User: Which surface of the bacterial phosphotransferase system lichenan-specific enzyme IIB component does this nanobody cover?

Target: MKILLVCAGGMSTSLVMKKIRAAFGEDEADWSVNADSVENLEQIIDDYDVVLLGPQIGYKKNQLLEMAKEKNKPLDVINSMDYGMGNGINILKQIKKMINK

Starting nanobody: QVQLQESGGGLVQAGGSLRLSCAASGNIDSINAMGWYRQAPGKERELVASINSYGDTNYADSVKGRFTISRDNAKNTVYLQMNSLKPEDTAVYYCAAFTLTDVDGGGGLYNAYLYWGQGTQVTVSS

Co-folded model of the target and the binder:
Amino acid sequence: MKILLVCAGGMSTSLVMKKIRAAFGEDEADWSVNADSVENLEQIIDDYDVVLLGPQIGYKKNQLLEMAKEKNKPLDVINSMDYGMGNGINILKQIKKMINK
Amino acid sequence: QVQLQESGGGLVQAGGSLRLSCAASGNIDSINAMGWYRQAPGKERELVASINSYGDTNYADSVKGRFTISRDNAKNTVYLQMNSLKPEDTAVYYCAAFTLTDVDGGGGLYNAYLYWGQGTQVTVSS
């Protein structure tokens, strides 16, 4: 699984990515997490299996969901509470629910 | 800054219901999402339910189908309706608010904070 975390331009998400990677177990041994800006999403989305939006750009969900649906890529906003807490375990659970649909 | 005031906790028999309330005040325009956590003795605090500014809800698996989070935007209040309560639901319940504050005048940078209420005790007797 290749996970893309999309944030507003100029924002660092390195802590949240670190927390997600730390939640990986044996089942996620070959999984990866990368971050990029929303401006690049359409160009790079095909390189990824699942897309998560930071809560700062949650207002763009419906717009971006149409494009992601065309490319058969699951897309959703990270739960704001888990983002705020840096709860990588819960974020990984959210990711797993998105891909098992 | 955001202040959160919980109410509605108490003692209830198993199978009963309670409704928790959390009223937000202060810089409420910065609130992106609100939710409820709980902490039982000897356990870590866990997310129970959340609702964002678009109405999207999320629930812990242990409470799905029994608990409902809702929001009254006019009162800046979220509610947790707890039905079919079990002894394992016994905990201190904390309201929390996730805030986003613009720091560069629309340039796309935000400060993110999590604010907490004082907690309200819920005790479910068997």

Reply: It covers a largely helical patch around target S80 to M85, with neighboring loop residues P55, Q56 and N79, and extends to G58, Y59 and K97. All structures and binding effects here are predicted rather than measured. Numbering runs sequentially along each chain, not by an antibody scheme, and each mutant is compared with the parent sequence, the best design so far.

User: What do N32->S, Y54->D, N58->S and L100->Y do together?

Reply: Predicted binding is greatly reduced. In the parent sequence, binder N32 hydrogen-bonds to target S80, Y54 rests against target G58 and Y59, N58 grazes target N79, and L100 covers target P55 and Q56. The mutant cannot be placed reliably, so its contacts are unknown and no single swap takes the blame.

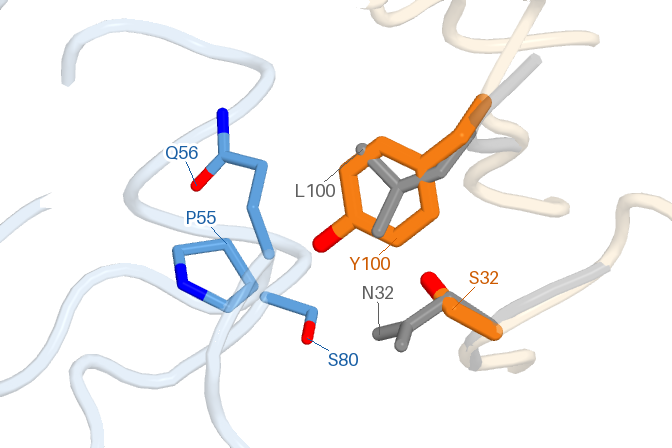
L100->Y and N32->S overlaid on the parent pose near target P55, Q56 and S80, with old side chains gray, new ones orange and target residues blue. Throughout, dashed lines are the polar contacts of just the one model drawn; only those that persist from model to model count as bonds in the text.

User: What about D56->Y, A96->R, F98->N and G108->Q?

Reply: This mutant is strongly disfavored by the calculation. Binder D56, A96 and G108 make only glancing contacts, whereas F98 in CDR3 lies against target P55, S80, Y83 and G84. Trading that ring for a small amide plausibly costs packing, though no dependable binding arrangement emerges to confirm it.

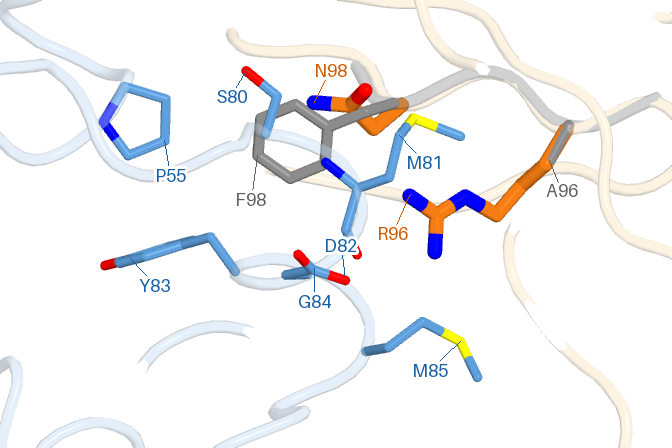
F98->N and A96->R on the parent pose, with target P55 and S80 through M85.

User: And M34->V alone?

Reply: It is computed to be favorable and enters the parent sequence. This CDR1 position just brushes target M81 as either methionine or the shorter, branched valine, so the contacts do not explain the gain.

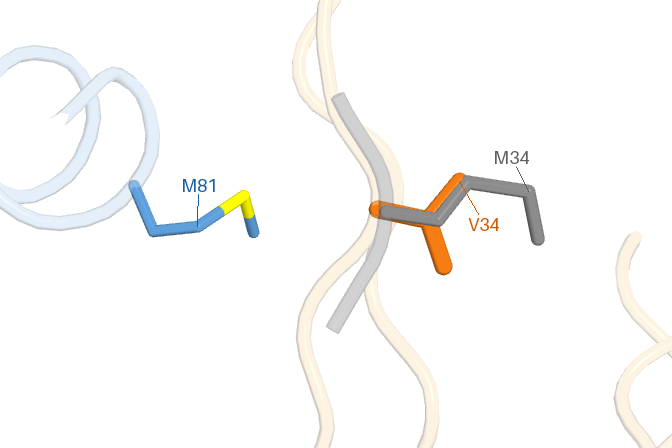
M34->V beside target M81.

User: How do N58->S, Y110->K and Y113->S fare?

Reply: Predicted binding is improved, and all three carry forward. Binder position 58 still grazes target N79, and 113 has no lasting contact either way. In CDR3, the tyrosine at 110 packs against target Q56, while the flexible lysine only skims it. No new contact accounts for the improvement.

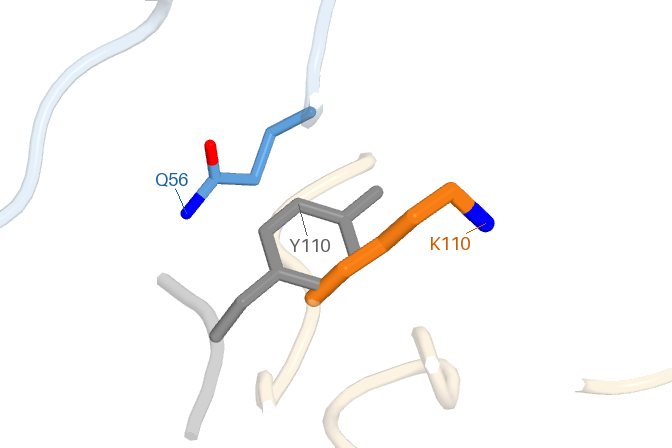
Y110->K beside target Q56.

User: What happens with S58->E, Y59->L, L100->A and L109->F?

Reply: The modelled interaction gets much weaker, leaving the nanobody's placement uncertain. Alanine may be too short to replace binder L100 against target Q56. However, binder S58 and L109, which lightly touch target N79 and A8, both grow, and binder Y59 changes away from the contacts, so the cause is unresolved.

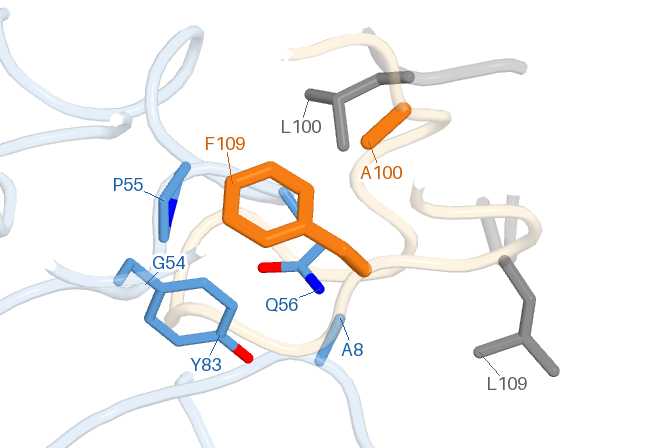
L109->F and L100->A on the parent pose, with target A8, G54, P55, Q56 and Y83.

User: And N32->S, G35->E, Y59->I and L114->Y?

Reply: Together they are predicted to be very harmful, with no trustworthy pose. Serine may not reach target S80 as binder N32 does, and glutamate at 35 brings charge near the nonpolar target M81. Tyrosine could also crowd target G84 and M85, where binder L114 sits.

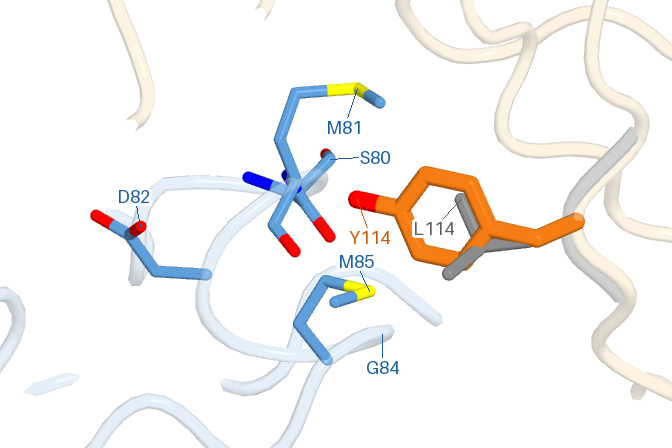
L114->Y on the parent pose, with target S80, M81, D82, G84 and M85.

User: What about V34->M, Y54->F, S58->N and K110->R?

Reply: The combination is computed to be highly unfavorable. Binder Y54 in CDR2 hydrogen-bonds to the backbone of target Y59. Phenylalanine, lacking the hydroxyl, still packs against that residue but loses the bond and the target G58 contact. Binder R110 only grazes target Q56 and Y59. The lost bond may matter, but the swaps at 34 and 58 also undo changes from earlier improved mutants.

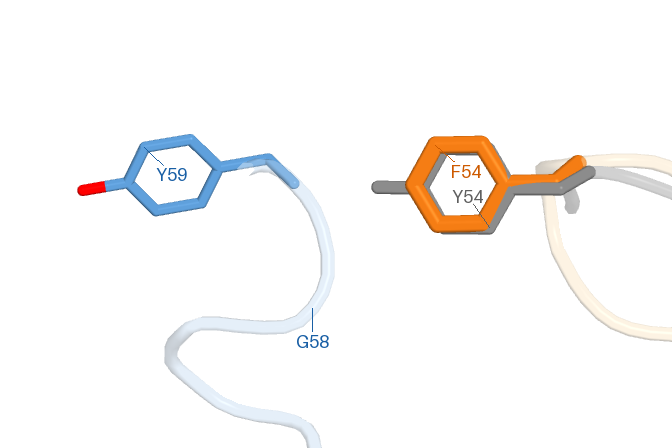
Y54->F beside target G58 and Y59.

User: What does A97->L do?

Reply: Predicted binding is reduced. This alanine at the base of CDR3 lightly touches target M81, and leucine, despite its size, keeps no consistent target contact. The extra bulk may disturb the loop's footing.

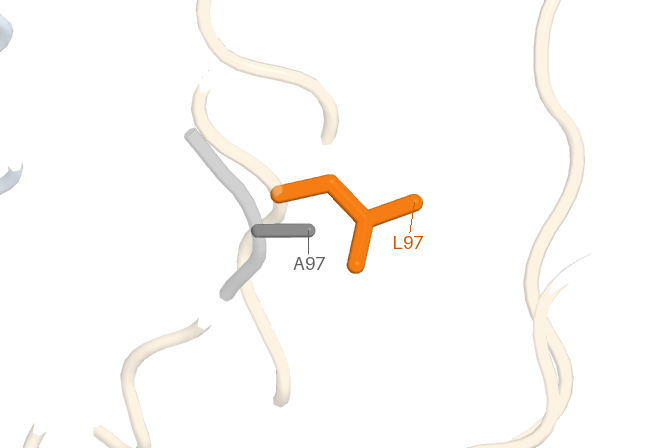
Close-up of A97->L in the binder.

User: And G35->R?

Reply: It is heavily disfavored by the calculation. Binder G35 in CDR1 lies just within reach of target M81, and with arginine the complex has no reliable geometry. A long, charged side chain probably fits poorly beside that methionine, which is consistent with the mutant containing G35->E.

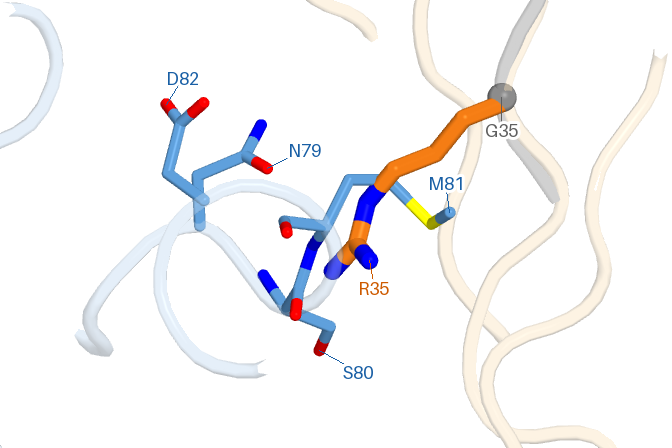
G35->R on the parent pose, with target N79 through D82.

User: How about N32->I, K110->L and L114->W?

Reply: The modelled interaction gets far weaker, and the new contacts are uncertain. Isoleucine's side chain cannot replace binder N32's hydrogen bond to target S80, leucine removes a charge near target Q56, and tryptophan may be too bulky against target G84 and M85. Any of these could contribute.

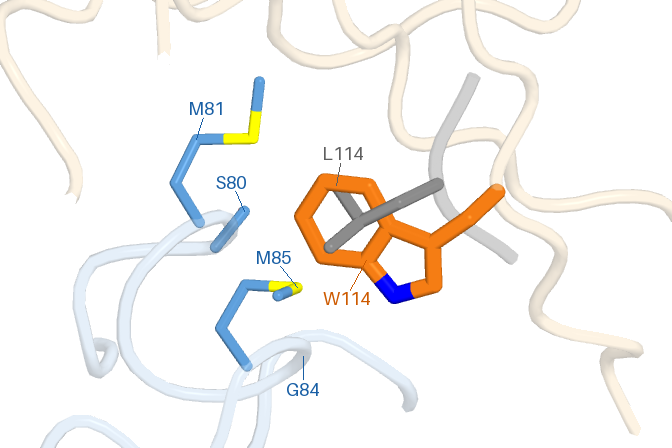
L114->W with target S80, M81, G84 and M85.

User: What about L114->V by itself?

Reply: It is predicted to be harmful. Both leucine and valine at this CDR3 position lie against target G84 and M85. Since the partners stay the same, the shorter valine presumably fills the space less well.

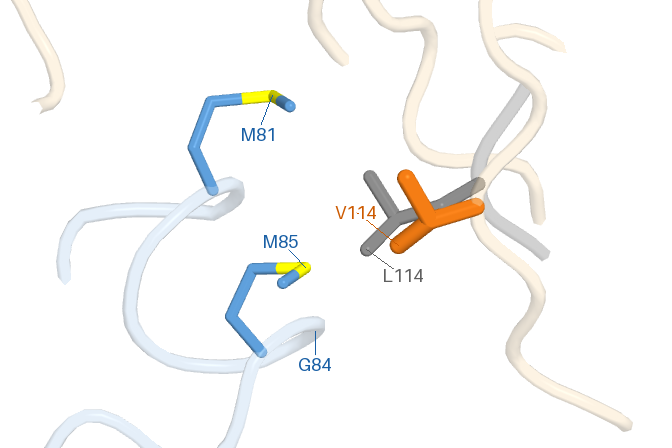
L114->V with target M81, G84 and M85.

User: And A33->T?

Reply: Predicted binding is sharply reduced. Binder A33 in CDR1 skims target S80 and M81, and the mutant has no well-defined placement. Threonine adds only a methyl and a hydroxyl, suggesting that a light contact can still leave little spare room.

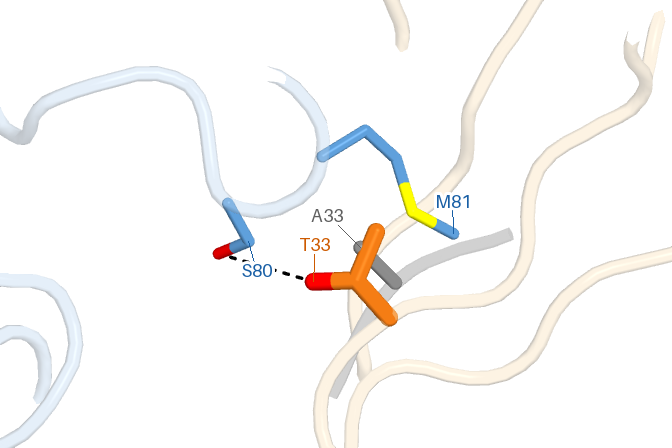
A33->T beside target S80 and M81.

User: What comes of S58->Y, F98->T and L100->G?

Reply: They are computed to be very unfavorable, with no dependable pose. In the parent sequence, binder F98 spans target P55, S80, M81, Y83 and G84, while L100 meets target Q56. Shrinking both likely removes much of CDR3's packing surface, although the tyrosine added near target N79 may also count.

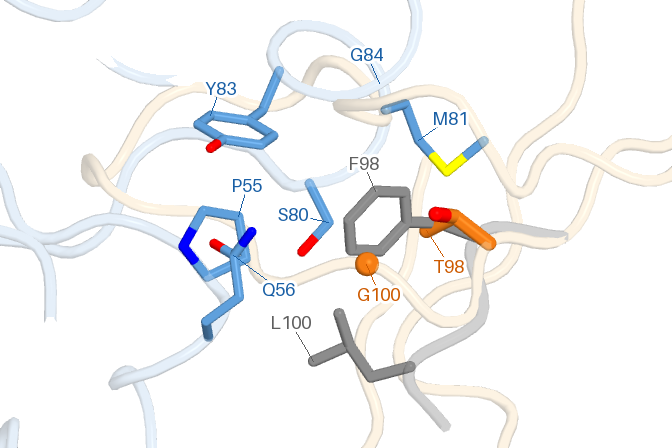
F98->T and L100->G on the parent pose, with target P55, Q56, S80, M81, Y83 and G84.

User: How does S50->L fare?

Reply: The modelled interaction gets much weaker. Binder S50 in CDR2 hydrogen-bonds to target N79, which leucine's larger, nonpolar side chain cannot do. Without a reliable mutant pose, the lost bond and crowding are both plausible reasons.

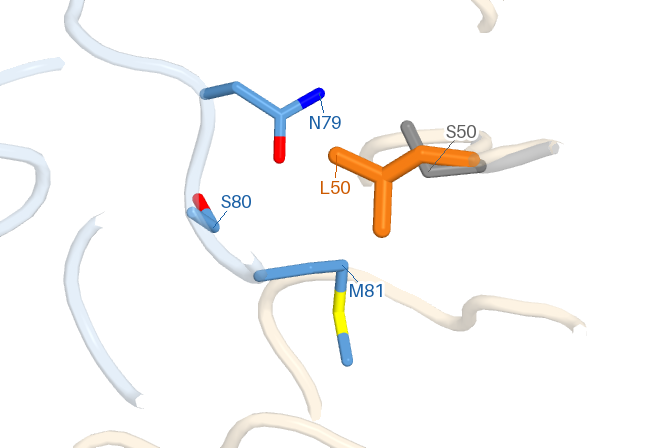
S50->L on the parent pose, with target N79, S80 and M81.

User: And V34->P, Y59->F and L114->D?

Reply: This set is predicted to be severely harmful, and its binding geometry is unresolved. Aspartate puts charge where binder L114 meets target G84 and M85, a likely penalty, while proline may distort the binder's strand near target M81. Binder Y59 has no stable target contact to lose.

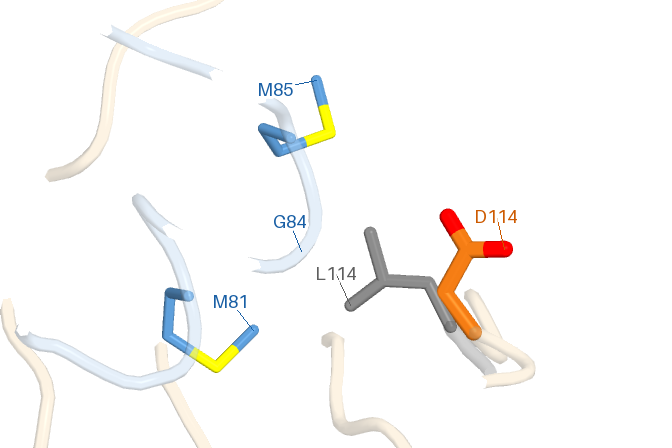
L114->D on the parent pose, with target M81, G84 and M85.

User: What about I28->T, L109->V, N111->K and A112->P?

Reply: This mutant is favored by the calculation and becomes the parent sequence. Binder positions 28 and 111 have no persistent target contact before or after, 109 loses its faint touch on target A8, and 112 still grazes target Q56. Proline might stiffen CDR3, but the contacts do not explain the gain, and no swap is tested alone.

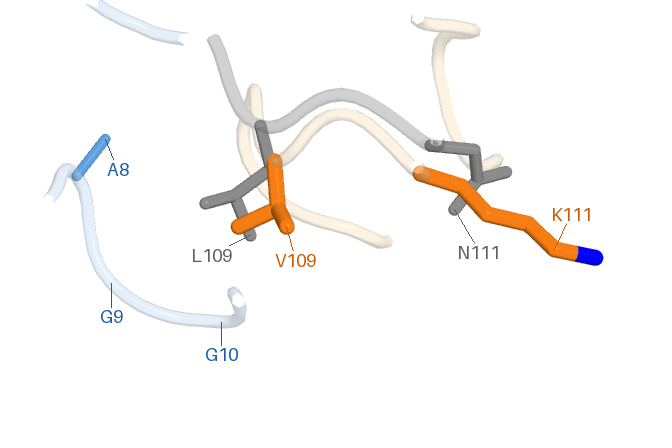
L109->V and N111->K with target A8, G9 and G10.

User: Which design comes out best overall?

Reply: The one carrying I28->T, M34->V, N58->S, L109->V, Y110->K, N111->K, A112->P and Y113->S. Its predicted binding is greatly improved over the start, and its confidently modelled interface includes a backbone hydrogen bond between binder K110 and target Q56.

Final nanobody: QVQLQESGGGLVQAGGSLRLSCAASGNTDSINAVGWYRQAPGKERELVASINSYGDTSYADSVKGRFTISRDNAKNTVYLQMNSLKPEDTAVYYCAAFTLTDVDGGGGVKKPSLYWGQGTQVTVSS

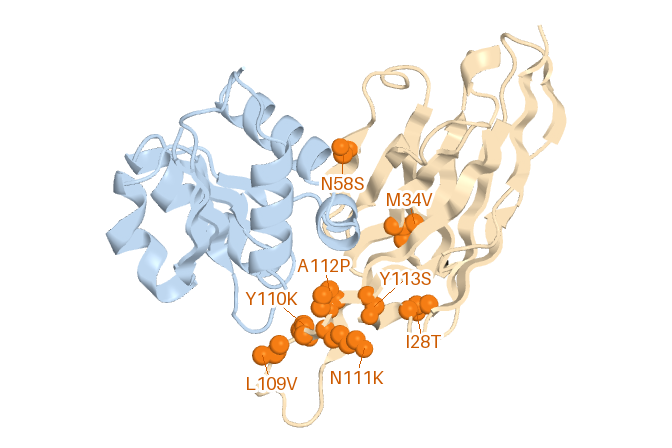
The whole final complex, with the target pale blue, the binder pale orange and side chains that differ from the start as orange spheres.

User: What does this target want from a binder?

Reply: The predictions favor nonpolar cover for target M81 and M85, supplied by binder framework residues Y37, L47 and W116 together with L114, where leucine does better than valine. They also favor designs that keep aromatic F98 across target P55 and the S80 to G84 stretch, and aliphatic L100 against target Q56.

Around that core, the favored designs keep hydrogen bonds from binder N32 to target S80, from the small S50 to target N79 and from Y54 to the target Y59 backbone, plus a salt bridge from binder D61 to target K97. Support for binder positions 32, 54, 98 and 100 comes from contacts and combined swaps, and for the framework residues from contacts alone.

The calculations argue against enlarging binder A33, G35, S50 or A97, and suggest keeping charge away from the target's two methionines. The predicted gains come from mutants that alter mostly light or absent contacts and leave the core residues in place.